# A helical minibinder against glyceraldehyde 3-phosphate phosphatase

A protein surface that mixes hydrocarbon, charge and exposed backbone poses a problem of compensation. Covering its nonpolar groups is favorable, but any polar group stripped of water in the process needs a new partner. The site considered here, a patch of helices and loops on the glyceraldehyde 3-phosphate phosphatase of Sulfuracidifex, is such a surface, and the binder is a 64-residue helical miniprotein.

Target sequence: MIEAVIFDLDGTLANTAMLHKKAWEIALKEMGEKPSFDITVLLGRKTLDIAKILVGEDKAETLASIKTDVYNTLVKEEAKPTECAREVVEGFKRSGTKVSVVTSSKRVSAEKVLDIISISPHFLVTNDDVEKGKPHPEPVIKALKSLGVSPDLSIGVGDTSYDILAYNAAGLSTSYLLKGEVPVDPSSLKGLKFTEISSLCQLLHVSKGI

Starting binder: SPEAAATAVVIVYEGDFEAAFRFLDELIREWAGDPKFSRHLREAKRAVEEMLREYRRRHGDRYR

Backbone model:
Amino acid sequence: MIEAVIFDLDGTLANTAMLHKKAWEIALKEMGEKPSFDITVLLGRKTLDIAKILVGEDKAETLASIKTDVYNTLVKEEAKPTECAREVVEGFKRSGTKVSVVTSSKRVSAEKVLDIISISPHFLVTNDDVEKGKPHPEPVIKALKSLGVSPDLSIGVGDTSYDILAYNAAGLSTSYLLKGEVPVDPSSLKGLKFTEISSLCQLLHVSKGI
Amino acid sequence: SPEAAATAVVIVYEGDFEAAFRFLDELIREWAGDPKFSRHLREAKRAVEEMLREYRRRHGDRYR
């Protein structure tokens, strides 16, 4: 019996992965900085960790602050739920499964997105709640301890390699990788256990089969 | 699976097997009240031990 489900937010429950990318690009431009990396490969990591990679420790907090302000503006106009996101979450809730969201975004941003897409998890772990973000399992473990649920009775749903790594390292029984706009190099997941899905709608029967 | 958990932990700690062992020992203690999951974690730890033995075999113990 599945007792908990852990969802990533951006790119999983909400169409917001590319809004994060856009916010980083605008923030870098405002600081007169140019990224040495494709920002897309960093999405799914903790906000301050991304900032440190992009501009170094000295400028990271400033960049992260500007990015957060830009992102919060973008979400008001552009954030929408992913197909079947509400239906899957409500299906798990009706089955008595506890639902947590674990996100690398800041609490203020995550709560705004969850409100816009009308999803209310039983527990929310954000960037602000952890020292080590995904791919480290700390935030997943924190969610499960708060829910009082064993990792081996829990499943994870995410759209990046950071999600799958965190879920496997935390010992979740099943991990789902949703194909989305953030590309995932299959070689980065070698030796890990996960099931690819093309839509959250594929999880509707899982929410009923408990 | 214990093997997938082991692989993930070693990747997360960037191949630092000592840090991976410490992390798994902490989890085993934290979940001591759940015998089934604690056993799963101990199996994951044994899988990390095997990964370290294989690493040493391939590199002729040069790291040590």

Nothing here is measured in a laboratory: every structure and every outcome is computed. Each design is made from, and compared with, the best binder so far, called the template.

At the outset, binder helix 1 runs past target P135, H136, L165, N168, A169 and the loop from G191 to K193. Helix 2 covers target P137, I141 and K145, while the following loop and helix 3 meet the target around S150, P151, D152 and G171.

## The edge of helix 3

After K36R, the predicted affinity for the target is higher. The original lysine, in binder helix 3, only grazes target D152, whereas arginine forms a salt bridge with it and rests against target L153. Since both side chains are positive, the gain probably reflects geometry: the guanidinium group reaches farther and can meet a carboxylate in more ways. R36 enters the template.

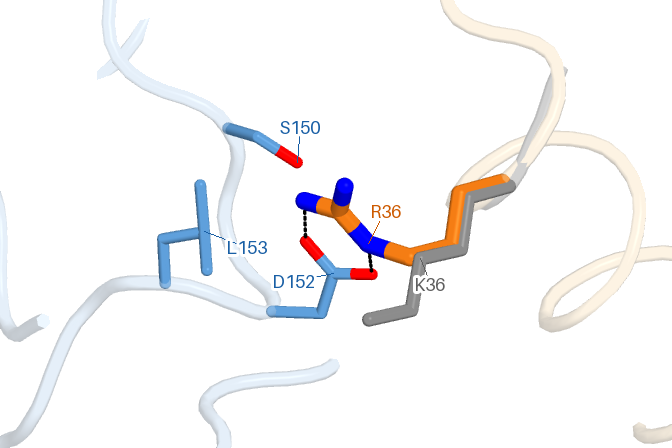
Binder K36R near target S150, D152 and L153, with the old side chain gray, the new one orange and target residues blue, as in all the close-ups. Throughout, dashed lines are the polar contacts of just the one model drawn; some don't hold up in repeat predictions, and the text doesn't count them.

## Helix 1 and its neighbors

The complex with the A4F, F23P variant is modelled as far less tight than the template's. In the template, A4 of helix 1 sits against target L192, and F23 of helix 2 covers target H136 and P137. The variant has no reliable placement, so its contacts cannot be read. Phenylalanine may be too large for the alanine's space, and proline both removes an aromatic ring and disrupts helical hydrogen bonding. Either could be responsible.

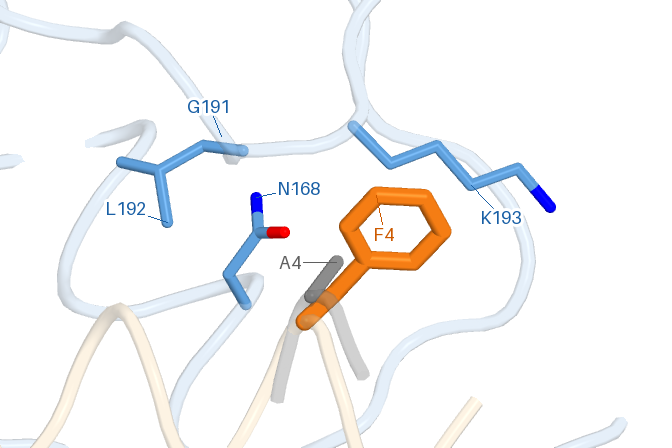
Binder A4F beside target N168, G191, L192 and K193.

The A5S, I11Q variant is predicted to bind more avidly than the template. Both positions lie in helix 1. A5 hardly reaches target N168 and A169, but the serine hydroxyl hydrogen-bonds to the backbone of N168. Q11 keeps the isoleucine's contact with target L165 and adds a hydrogen bond to the backbone of target S188. Each substitution thus supplies a partner for the target's main chain without giving up packing. Their shares of the gain cannot be separated, and both are carried forward.

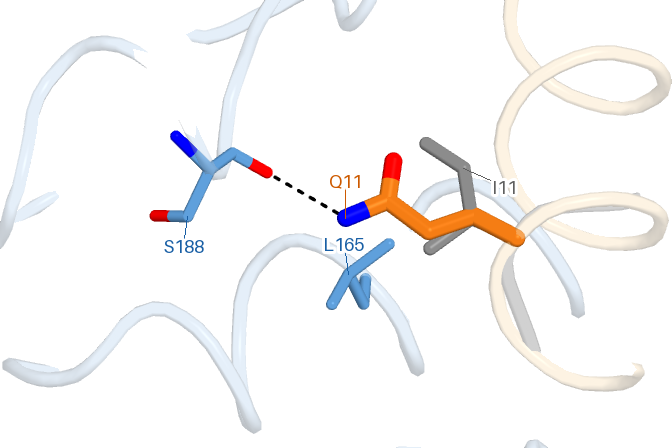
Binder I11Q with target L165 and S188.

With V12D and E30M, the computed affinity is much lower. V12 of helix 1 normally lies against target P135 and H136, and E30 of helix 2 forms a salt bridge with target K145. No convincing complex emerges for the variant. Plausibly, aspartate is costly to bury against a proline ring, while methionine leaves the lysine without its countercharge.

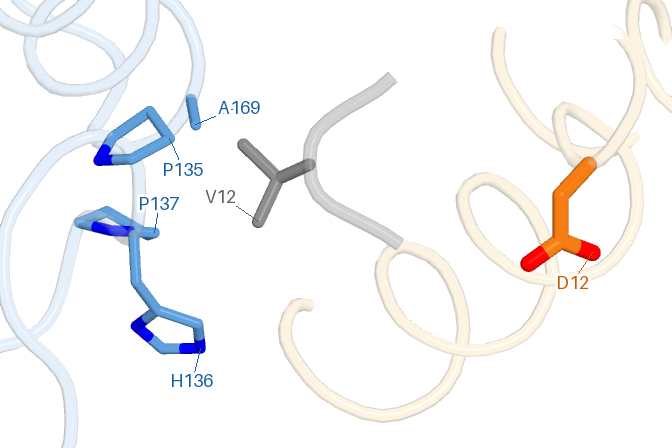
Binder V12D, laid onto the earlier design's pose, near target P135, H136, P137 and A169.

The A4I, F37I variant is expected to bind far less tightly than the template. The binder shifts on the target. In helix 1, residue 4 keeps target K193 but trades L192 for N168. In helix 3, residue 37 leaves target P151 and G171 for L144 and K145. Binder T7 loses target G191 and L192, and binder L27 loses target I141, although a few contacts form elsewhere. Both substitutions are nonpolar for nonpolar, which suggests that shape matters at one or both positions.

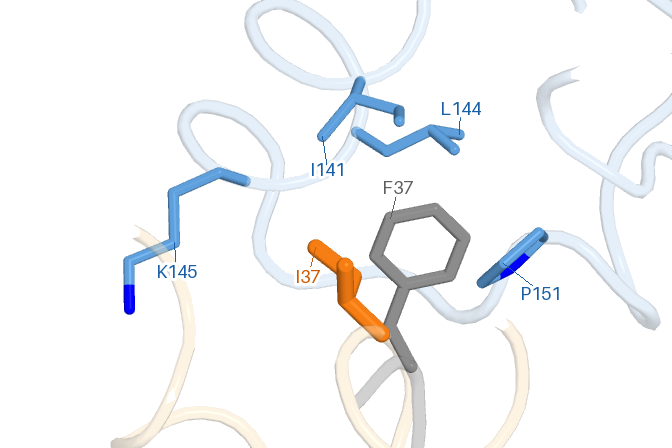
Binder F37I, with the old binder laid onto the new pose, among target I141, L144, K145 and P151.

## Where helices 1 and 2 meet the target

The V12S, W31D variant is likely, by prediction, to bind much less avidly than the template. Serine still touches target P135 and H136, as valine does. In helix 2, however, W31 spans target K145 and P151, and aspartate holds no lasting contact. Binder A4, Q11 and E30 also lose interactions, while A8 gains target L165. Removal of the broad indole surface is an attractive explanation, though the serine may contribute.

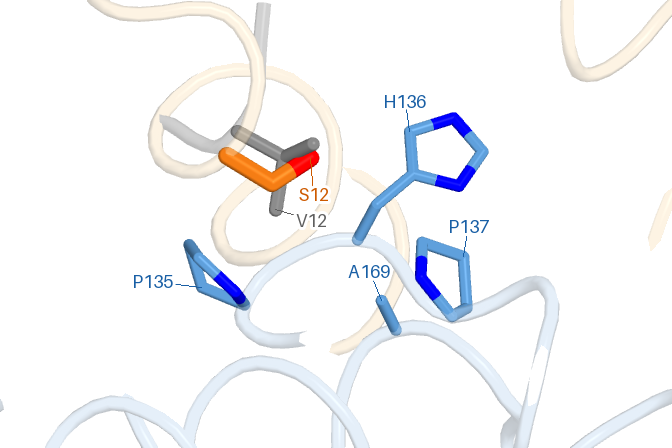
Binder V12S with target P135, H136, P137 and A169.

After V12I, L27F, W31E and H40Y, the predicted affinity is far lower. Three of these preserve their contacts: I12 keeps target P135 and H136 and adds L165, F27 stays on target I141, and Y40 in helix 3 stays on target G171. E31 forms a salt bridge with target K145 but lacks the tryptophan's contact with P151. Binder Q11 switches its backbone hydrogen bond from target S188 to K190, and binder A4 and E30 lose packing. New polar interactions evidently do not guarantee a gain. Replacement of W31 by an acid is shared with the preceding design, but so is a change at V12, so neither is isolated.

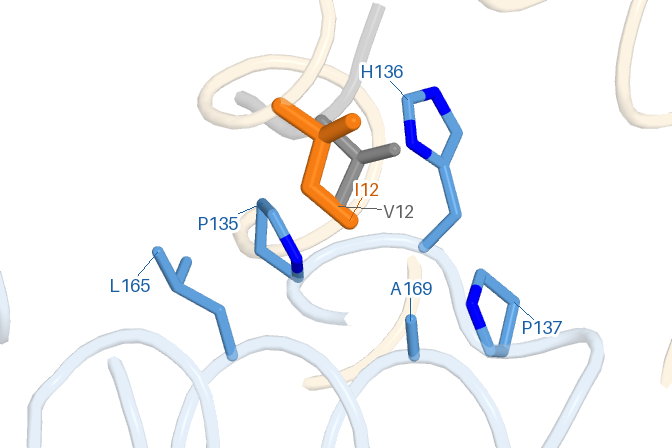
Binder V12I among target P135, H136, P137, L165 and A169.

The complex with the A4N, T7V, A8V, D34I variant is computed to be much less tight than the template's. In the template, A4, T7 and A8 of helix 1 fit against target L192 and K193, G191 and L192, and N168 and A169, respectively, while loop residue D34 hydrogen-bonds to target S150. The variant cannot be placed with confidence. Enlarging both alanines may hold the helix away from the surface, and isoleucine has no side-chain group for the hydrogen bond.

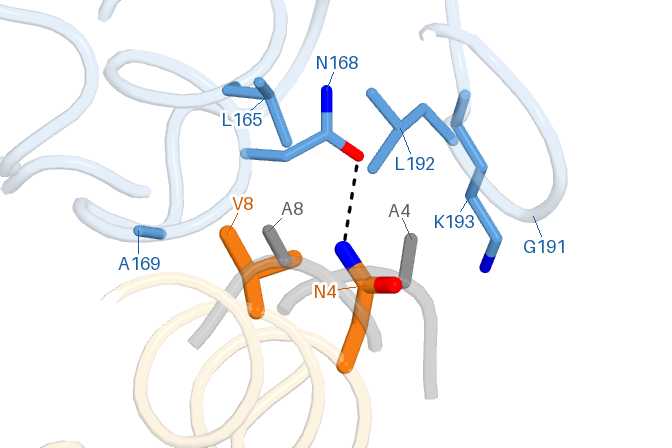
Binder A8V and A4N facing target L165, N168, A169, G191, L192 and K193.

The Q11Y, Y13Q variant is expected to bind far less avidly than the template. This exchange within helix 1 removes the glutamine that meets target L165 and S188, along with the tyrosine that both leans on and hydrogen-bonds to target H136. The resulting pose is too uncertain to interpret. The composition is unchanged, so the position of the ring and the amide presumably matters.

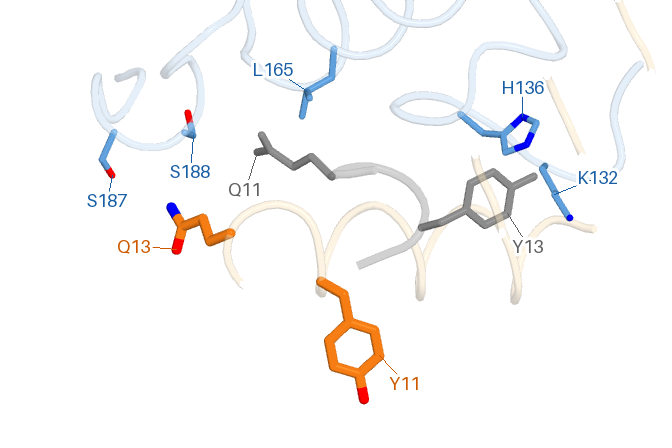
Binder Q11Y and Y13Q, laid onto the earlier design's pose, with target K132, H136, L165, S187 and S188.

## Helix 2, the loop and helix 3

After D34N, the predicted affinity is about the same. Asparagine in this binder loop hydrogen-bonds to target S150 just as aspartate does. A serine hydroxyl can pair with either an amide or a carboxylate, so the negative charge appears dispensable. The template keeps D34.

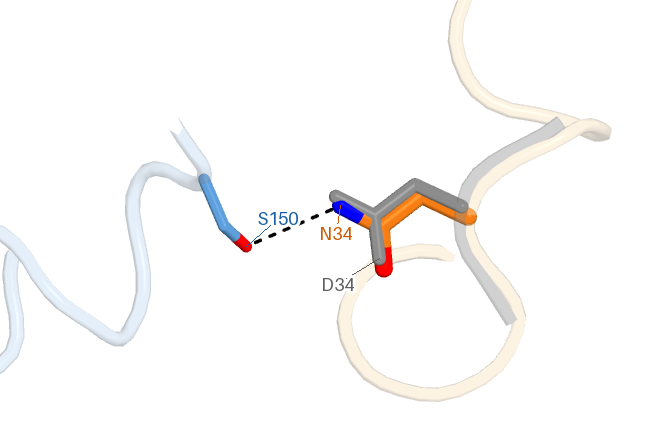
Binder D34N beside target S150.

The L27V variant is modelled as binding less tightly than the template. Valine in helix 2 still touches target I141, and binder W31 gains target L144, but binder Q11 loses its hydrogen bond to target S188. The local contacts do not explain the decline. One possibility is that valine, branched close to the backbone, suits the helix less well.

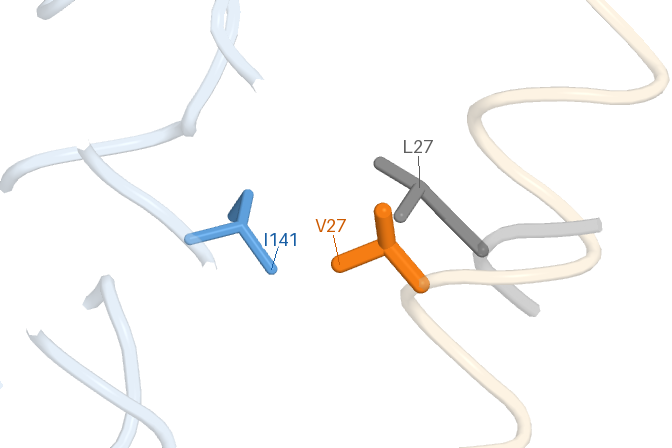
Binder L27V against target I141.

The F37W variant is predicted to bind less avidly than the template. The larger ring in helix 3 retains target P151 but touches A170 instead of G171, and binder W31 loses its own contact with P151. The two indoles may compete for room around the proline, so that enlarging one side chain costs a neighbor its place.

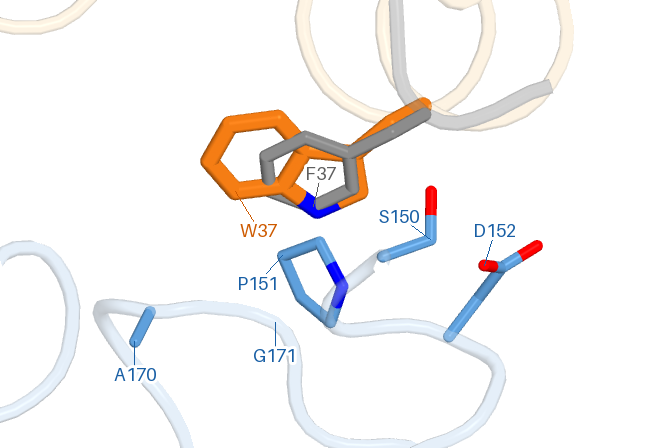
Binder F37W with target S150, P151, D152, A170 and G171.

With Y13H and L27M, the computed affinity falls sharply. The template's Y13 engages target H136 and its L27 touches target I141, but the variant yields no trustworthy pose. Histidine is aromatic and polar, yet shorter than tyrosine, and may not reproduce its hydrogen bond. A contribution from methionine cannot be excluded.

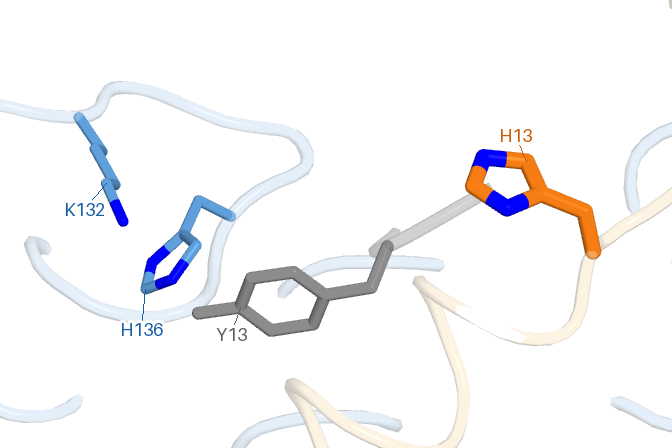
Binder Y13H, laid onto the earlier design's pose, near target K132 and H136.

The complex with the L27Q, D34R, F37Y, R64P variant is predicted to be tighter than the template's. R34 gives up the hydrogen bond to target S150, lying against that residue and bonding to the backbone of target G148 instead. Y37 keeps target P151, exchanges G171 for D152, and hydrogen-bonds to the backbone of target A170. Q27 scarcely reaches target I141, and the terminal residue 64 has no persistent target contact before or after. The new backbone bonds are a plausible source of the gain, though no substitution is tested alone. All four enter the template.

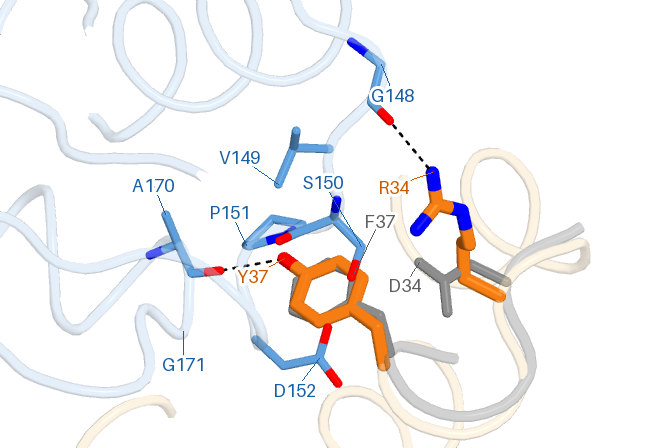
Binder F37Y and D34R with target G148, V149, S150, P151, D152, A170 and G171.

The F23R, E30N, R34L, Y37M variant is expected to bind much less avidly than the template. R23 keeps target H136 and P137 but loses I141, and N30 forfeits the salt bridge with target K145. L34 and M37 retain their packing but lose the bonds to the backbone of target G148 and A170. Binder H40 leaves target G171, and fresh contacts from binder V12 and Q27 apparently cannot compensate. The losses suggest that covering this surface is insufficient without its polar pairings.

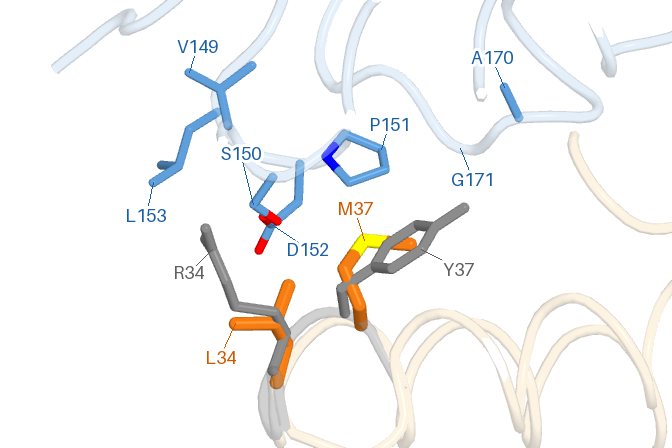
Binder Y37M and R34L with target V149, S150, P151, D152, L153, A170 and G171.

## The interface as a whole

The best design carries A5S, I11Q, L27Q, D34R, K36R, F37Y and R64P. Its modelled interface is confident, and it is predicted to bind far better than the starting binder.

Final binder: SPEASATAVVQVYEGDFEAAFRFLDEQIREWAGRPRYSRHLREAKRAVEEMLREYRRRHGDRYP

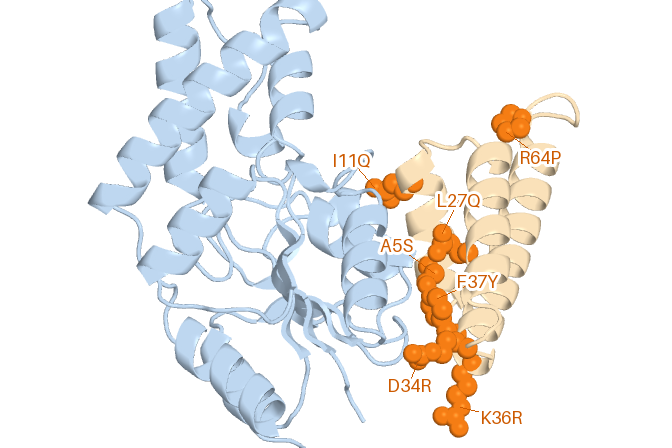
The final complex, with the target pale blue, the binder pale orange and side chains that differ from the start as orange spheres.

The predictions favor a closely fitted nonpolar center bordered by polar partners, although most positions are tested only in combination. On binder helix 1, they favor small residues at 4, 7 and 8 against the target's L192 and N168 regions, valine at 12 against target P135, and tyrosine at 13 against target H136. On helix 2, they favor F23 over target P137 and I141, the broad ring of W31 across target K145 and P151, and an acid at 30 to pair with K145.

Around this center, the favored side chains reach the target's backbone: binder S5 to N168, Q11 to S188, R34 to G148 and Y37 to A170. Position 37 seems best served by a six-membered aromatic ring. Arginine is favored over lysine at 36, although its salt bridge to target D152 is not among the final model's contacts.

The predictions argue against tryptophan at binder position 37 and valine at 27. Less certainly, they discourage extra bulk at 4 and 8, acids at 12 and 31, proline within helix 2, and hydrocarbon replacements that remove a hydrogen bond or salt bridge.